# Tuning a minibinder against a Corynebacterium glutaredoxin family protein

The target is a glutaredoxin family protein from Corynebacterium.

Target sequence: MIENFSTQPQTPTHHPTHHVDFVSRSTCGSCQRVLAQIRPVVDRFGATLRVIEVDADGVDQEWAMEFGDRVPVVLVDDEEIGCWEIDNEELIDALQG

Starting binder: NPPKRPLPGDEYLSAEELAEKFLPEFKEETAEFGLSDEEILTSIQNLMNEKGGPYMKIPESLAPQFIRALRLRVKRKAAQ

Backbone model:
């Protein structure tokens, strides 16, 4: 078992670990700001975070087709919670479920 | 649930058209910030530029999502 108490945020023992996708594009003027805004919340709830840069080599083109015109997009457990701007209260609500 | 992709037959809205359609509701929802019509139009254009540049138009089926993002942006800027 690989367990590292010094680097993992505390999460409630009876809640599933959530998975967050942050969909981004290099031409997006606000994407890095929004990522910085949500990262402390994601870390606080012990969720995983995957940043999908839609134009990067090897990324499935469906990400760009589905989300590329609405970046940044945040999904929690494959359910989109918002695009363009993210309300941290809505993110917290999703991470508490 | 609001749609995540444009719908067939969507009209694509400029910043001015979007402002015209949503101005009364948006002003009410952001009344504490005292925004003029011109400030609202500027905010729409700025968000469009950050997102897609000066030629961006918003399909009408996604306009509620864009207006939601605009409210969040106004709130954030007021808190700075």
């Amino acid at each position: 078992m690989i367990e590292n108490f010094s680097t993992q945020p505390q999460t409630p023992t009876h809640h599933p670990t959530h998975h967050v996708d942050f969909v981004s594009r290099s031409t997006c003027g606000s994407c890095q700001r929004v990522l910085a805004q949500i990262r402390p919340v994601v870390d606080r709830f012990g969720a995983t975070l995957r940043v999908i840069e839609v134009d990067a080599d090897g990324v499935d083109q469906e990400w760009a087709m589905e989300f590329g015109d609405r970046v940044p997009v945040v999904l929690v457990d494959d359910e989109e919670i918002g695009c363009w701007e993210i309300d941290n209260e809505e993110l917290i609500d999703a991470l508490q479920g | 649930n609001p749609p995540k992709r444009p719908l067939p037959g969507d009209e694509y809205l400029s910043a001015e058209e979007l402002a015209e359609k949503f101005l009364p509701e948006f002003k009410e929802e952001t009344a504490e910030f005292g925004l003029s019509d011109e400030e609202i139009l500027t905010s729409i254009q700025n968000l469009m530029n950050e997102k897609g540049g000066p030629y961006m138009k918003i399909p009408e089926s996604l306009a509620p999502q864009f207006i939601r993002a605009l409210r969040l942006r106004v709130k954030r800027k007021a808190a700075q």

Every structure and effect described here comes from comparing computed predictions, and none has been measured.

## Helix 3 and the surface around target Trp84

Round 1 changes the starting binder, our first reference, with R68A, and the predicted interaction is weaker. Binder Arg68, on helix 3, forms a salt bridge with target Glu90 and a hydrogen bond to the backbone of target Glu85. Alanine makes no lasting contact, which suggests that this acidic patch favors a long, positive side chain.

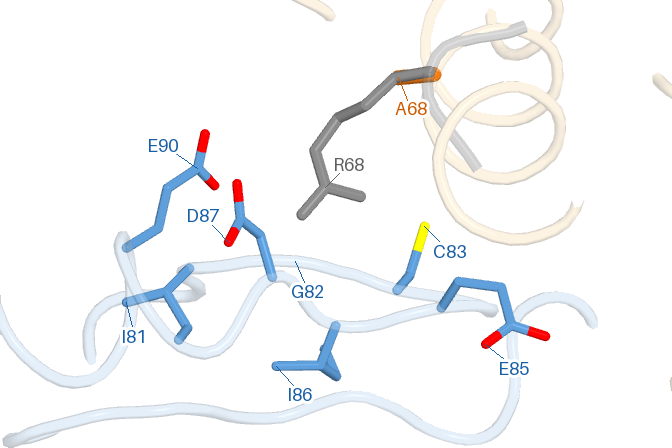
R68A near target Glu85 and Glu90, with the old side chain in gray, the new one in orange and target residues in blue. Only one of the repeated predictions is pictured each time, with dashes for its possible hydrogen bonds; the discussion ignores those that don't recur across predictions.

Should round 2's R5M, K51A and A69M be adopted, the target is expected to be held far more weakly. In the reference, binder Arg5 pairs with target Glu66, while binder Lys51 and Ala69 lie against target Trp84. The variant cannot be placed reliably, so its contacts offer no explanation.

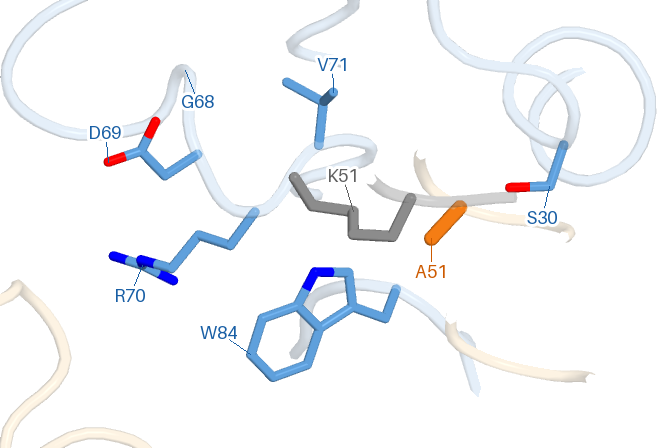
K51A beside target Asp69 and Trp84.

If round 3's L47F, L62F and R76N are tested, they are predicted to come out behind the reference. Both new rings reach target Trp84, but binder Asn76 loses the salt bridge that arginine makes with target Glu85. That loss may outweigh the added aromatic contact.

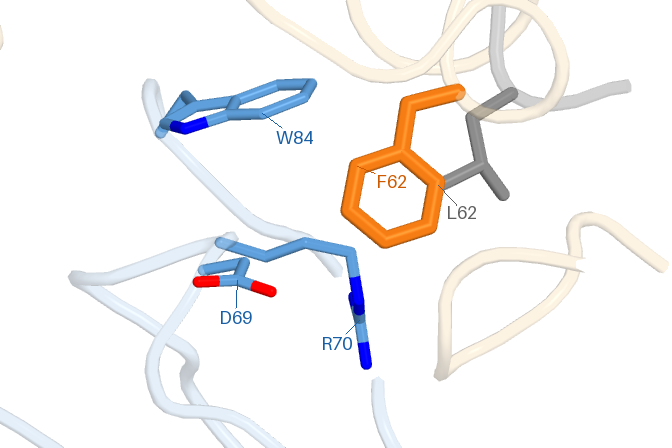
L62F with target Arg70 and Trp84.

## Helix 2 and the target's Gly29 and Ser30

Carrying E50D, K51H and R68K in round 4, the binder forms a stronger predicted interaction, and this variant becomes the reference. Binder Asp50 keeps the backbone hydrogen bond to target Gly29, adds bonding to Ser30 and avoids glutamate's close approach to the negative target Glu85. Binder His51 gives up a hydrogen bond to target Asp69 and rests against Ser30 and Trp84, while binder Lys68 preserves the bridge to target Glu90. Less repulsion may help, but no single change can take the credit.

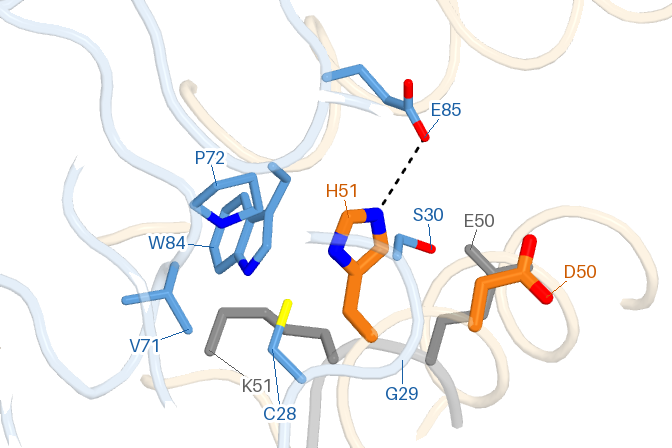
K51H and E50D among target Gly29, Ser30, Trp84 and Glu85.

With round 5's D50T adopted, the modelled hold on the target weakens. Binder Thr50 still bonds to target Gly29 through its backbone, but only leans against Ser30. A branched side chain may make the backbone bonding to that serine harder to achieve.

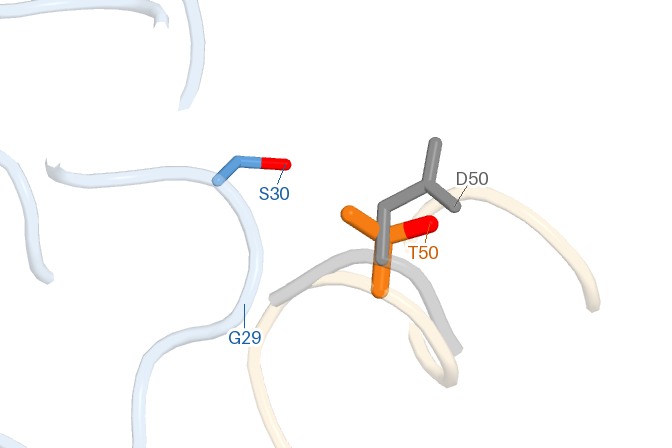
D50T next to target Gly29 and Ser30.

## Helix 3 and the N-terminal loop

Round 6 tests M56R, L72F and R76M, which are predicted to finish far behind the reference. Binder Met56 touches target Trp84, whereas arginine sits near the similarly charged target Arg25. Binder Phe72 keeps leucine's contact with target Asp87 but misses Glu85 and Ile86, and binder Met76 cannot form a salt bridge. Any of these could contribute.

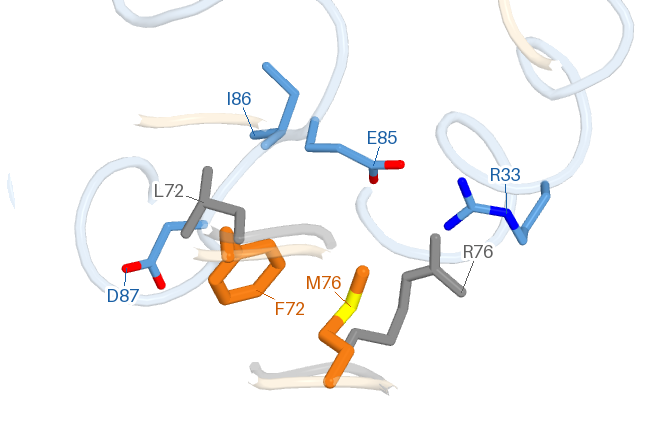
L72F and R76M with target Arg33, Glu85, Ile86 and Asp87.

With K4Y, R5K and A69I in round 7, the computed interaction is far weaker. Binder Tyr4 and Ile69 keep the old contacts, while Lys5 loses arginine's salt bridges to target Glu62 and Glu66. Binder Leu72 and Arg73 also lose contacts, so the bulkier Ile69 may be displacing helix 3.

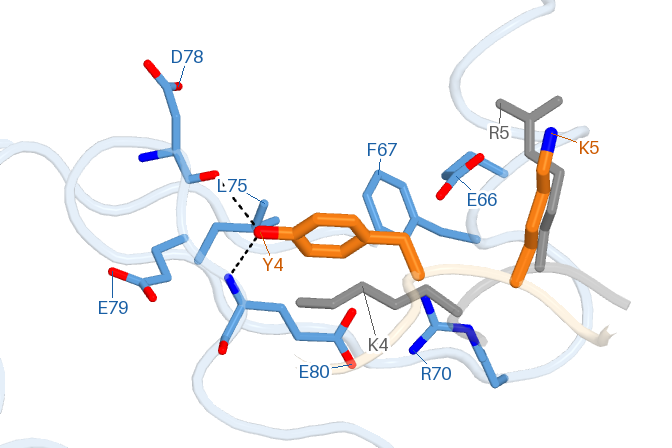
K4Y and R5K near target Glu66, Arg70 and Glu80.

Should R5A be adopted in round 8, the target is predicted to be held about as tightly, and the reference stays. Binder Ala5 loses the bridges to target Glu62 and Glu66 at no clear cost. They appear dispensable, shifting suspicion for round 7 toward K4Y or A69I.

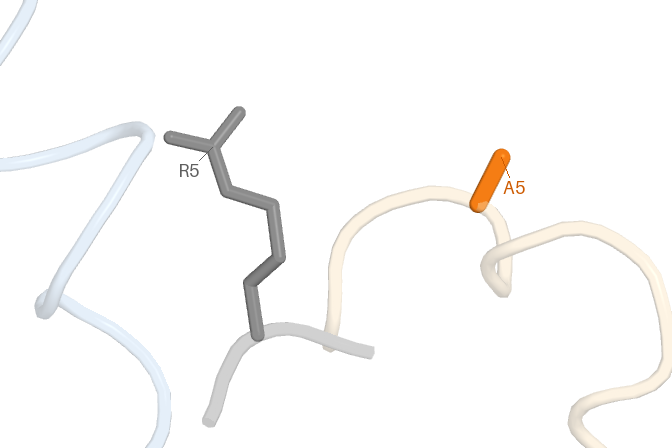
R5A, with the old binder laid onto the new pose and no target residue close enough to draw.

## The side chains surrounding target Trp84

If round 9's F66I is tested, it is expected to come out level with the reference, so binder Phe66 stays. Both side chains touch target Trp84, suggesting that a nonpolar group serves here without needing a ring.

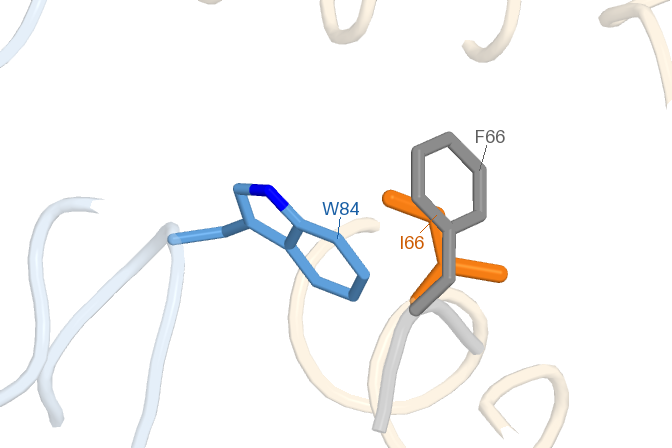
F66I against target Trp84.

Carrying R5K, H51N and R73F in round 10, the binder roughly matches the reference in predicted strength, and the changes are not kept. Binder Lys5 still pairs with target Glu62, and binder Phe73 still meets target Glu85. Binder Asn51 gains hydrogen bonds to target Gly29 and Ser30 as binder Asp50 loses some to the same residues, so gains and losses may cancel.

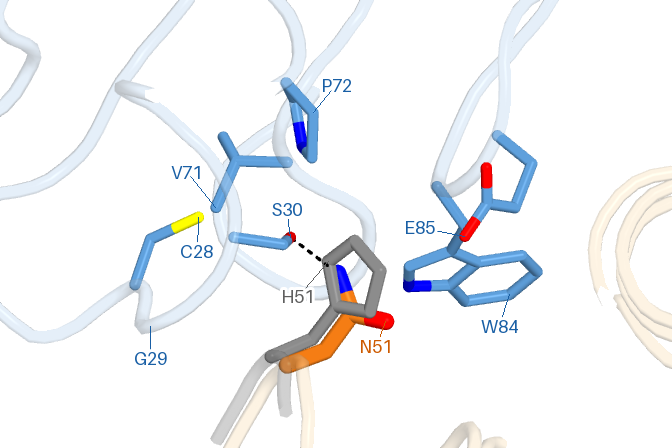
H51N among target Gly29, Ser30 and Trp84.

Adopting H51L in round 11 is predicted to hold the target more tightly, giving a new reference. Binder Leu51 drops histidine's contact with target Ser30 and remains against Trp84. No new contact explains the gain, but a nonpolar side chain plausibly suits the tryptophan's broad ring better than a polar one.

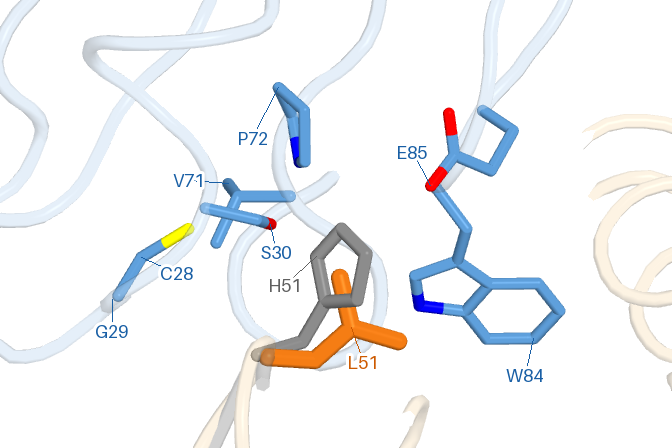
H51L with target Ser30 and Trp84.

Round 12's D50E, L62N and Q65N are expected to fall behind this reference. Binder Glu50 keeps its backbone bonds but brings negative charge back toward target Glu85. Both asparagines still touch target Trp84, although binder position 62 is now polar. Repulsion or poorer nonpolar contact could be responsible.

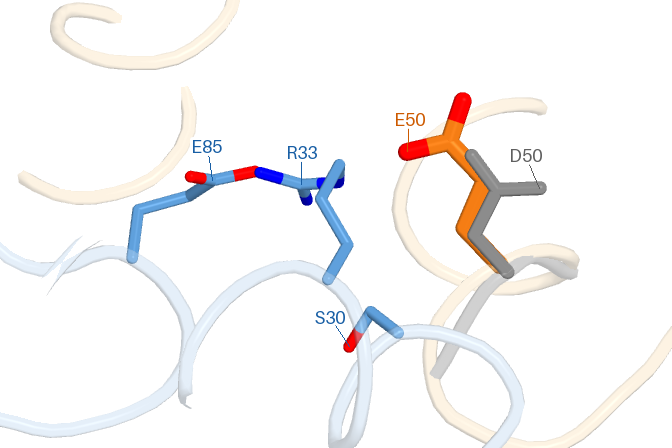
D50E near target Ser30, Arg33 and Glu85.

Bearing K4N, L47E and L72Y in round 13, the binder forms a far weaker modelled interaction. Binder Asn4 loses the backbone hydrogen bond to target Arg70, and binder Glu47 puts another acid beside target Glu85. Binder Tyr72 loses leucine's contacts with target Ile86 and Asp87, so all three changes are plausible causes.

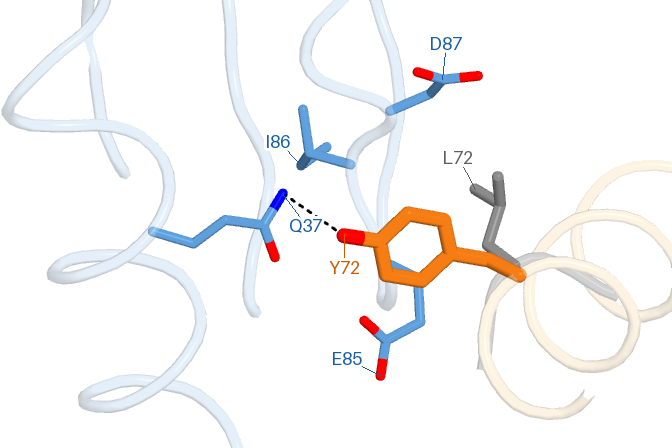
L72Y beside target Glu85, Ile86 and Asp87.

Should round 14's I58F be adopted, the predicted hold becomes far weaker. Binder residue 58, in a loop, touches target Trp84 either way. However, binder Tyr12 loses its hydrogen bond to target Asp69, and binder Asp50 loses those to target Gly29 and Ser30. The larger ring probably pushes other parts of the binder out of position.

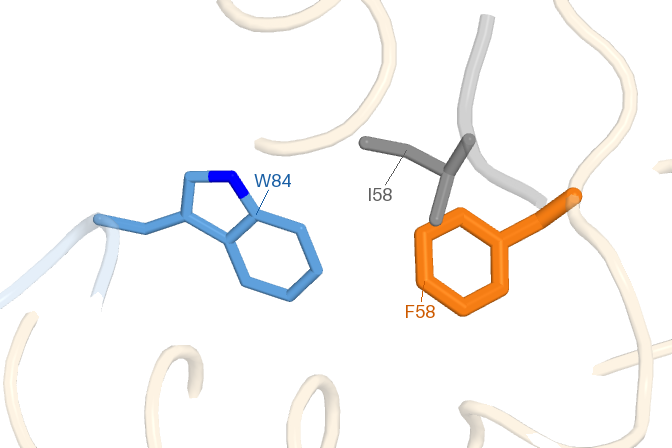
I58F next to target Trp84.

If L62V, F66W and A69R are tested in round 15, they are predicted to trail the reference by a wide margin. All three original binder residues touch target Trp84. Crowding by tryptophan and arginine is conceivable, but the variant has no dependable modelled position in which to check it.

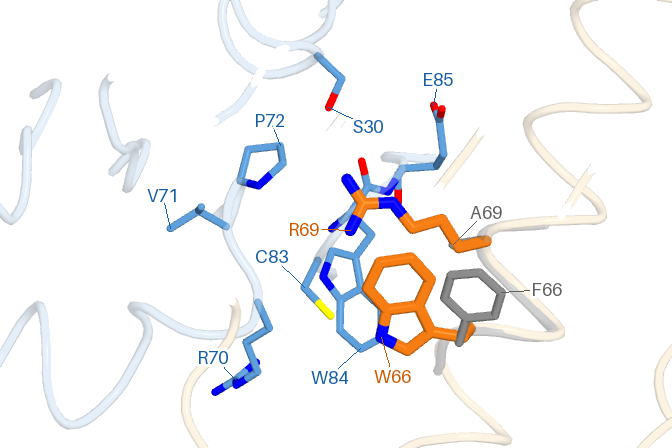
A69R and F66W near target Trp84 and Glu85, with the variant laid onto the earlier design's pose.

## Charged positions along the helices

Carrying R73Y in round 16, the binder about equals the reference in computed strength, and Arg73 stays. Tyrosine lies against target Glu85 as arginine does, and as phenylalanine does in round 10. Positive charge seems unnecessary at this position.

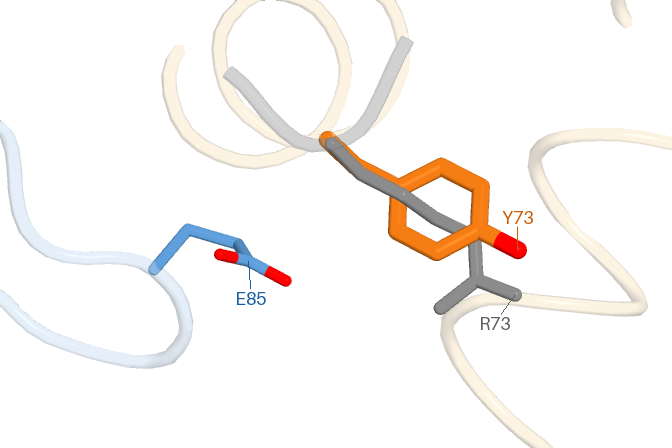
R73Y beside target Glu85.

With round 17's R76I adopted, the target is expected to be held more weakly. Binder Ile76 only grazes target Gln37 and Glu85, and binder Leu72 slips off target Ile86. Arginine's salt bridge to Glu85 appears worth having, even with the positive target Arg33 nearby.

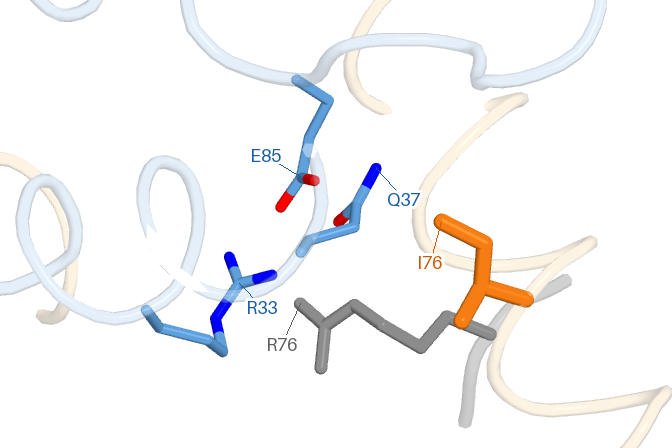
R76I with target Arg33, Gln37 and Glu85.

Round 18's D50E, L51N and L72D are predicted to come out behind the reference. Binder Asn51 adds a hydrogen bond to target Ser30, but binder Glu50 approaches target Glu85, and binder Asp72 sits near target Asp87 and Glu90. Repulsion between these acids is a likely contributor.

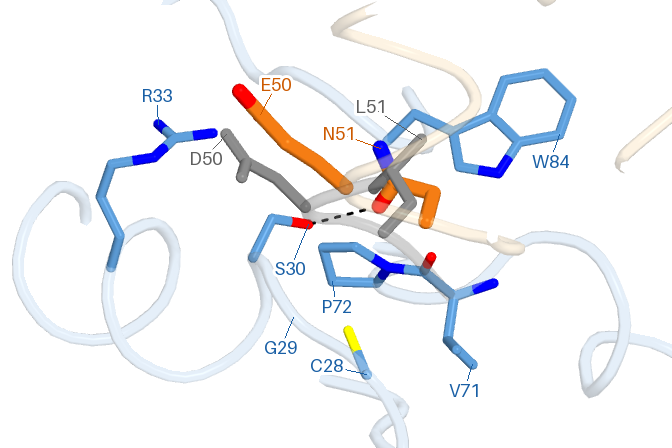
L51N and D50E among target Gly29, Ser30 and Trp84.

With E28K in round 19, the predicted interaction about matches that of the reference, which stays unchanged. Binder residue 28, on helix 1, makes no consistent contact with the target with either charge.

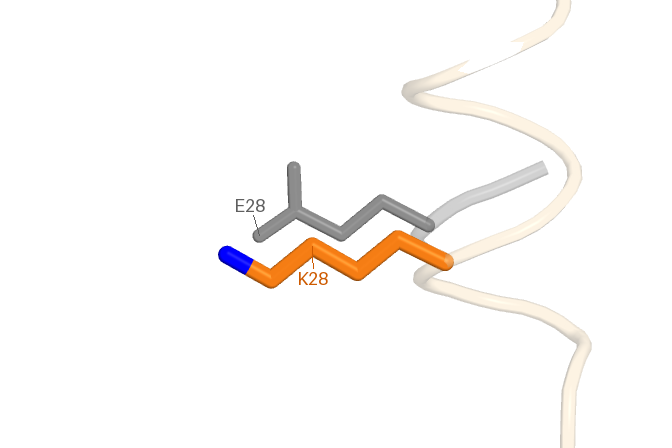
E28K, with no target residue close enough to draw.

## The whole interface

The best design comes from round 11 and carries E50D, K51L and R68K relative to the start. It is predicted to bind far better than the starting binder, with a confidently modelled interface.

Final sequence: NPPKRPLPGDEYLSAEELAEKFLPEFKEETAEFGLSDEEILTSIQNLMNDLGGPYMKIPESLAPQFIKALRLRVKRKAAQ

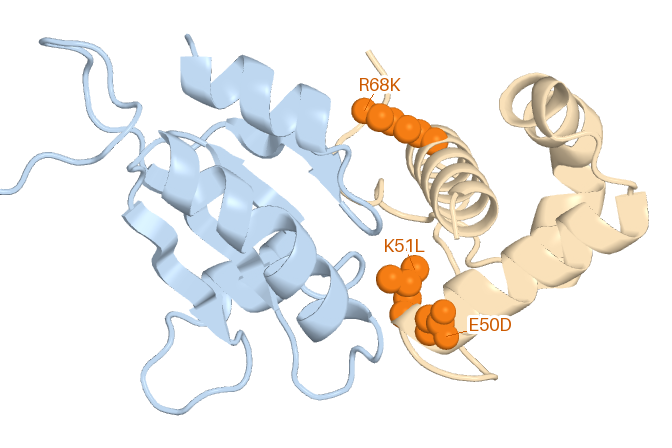
The final complex, with the target in pale blue, the binder in pale orange and side chains that differ from the start as orange spheres.

The predictions favor a close, mostly nonpolar fit around target Trp84, supplied by binder Leu51, Ile58, Leu62, Gln65, Phe66 and Ala69. Leucine beats histidine at 51, isoleucine far outdoes phenylalanine at 58, and 66 accepts phenylalanine or isoleucine. Keeping binder Ala69 small and Leu72 against target Glu85, Ile86 and Asp87 also looks safest, although both are only changed alongside other positions.

Around that core, the predictions favor positive side chains at binder 68 and 76, paired with target Glu90 and Glu85, and aspartate at binder 50, whose backbone bonds to target Gly29 and Ser30. Binder positions 5, 28 and 73 are more forgiving. The things to avoid appear to be extra bulk at binder 58 or 69, loss of the helix 3 salt bridges, and acidic side chains that reach toward target Glu85, Asp87 or Glu90.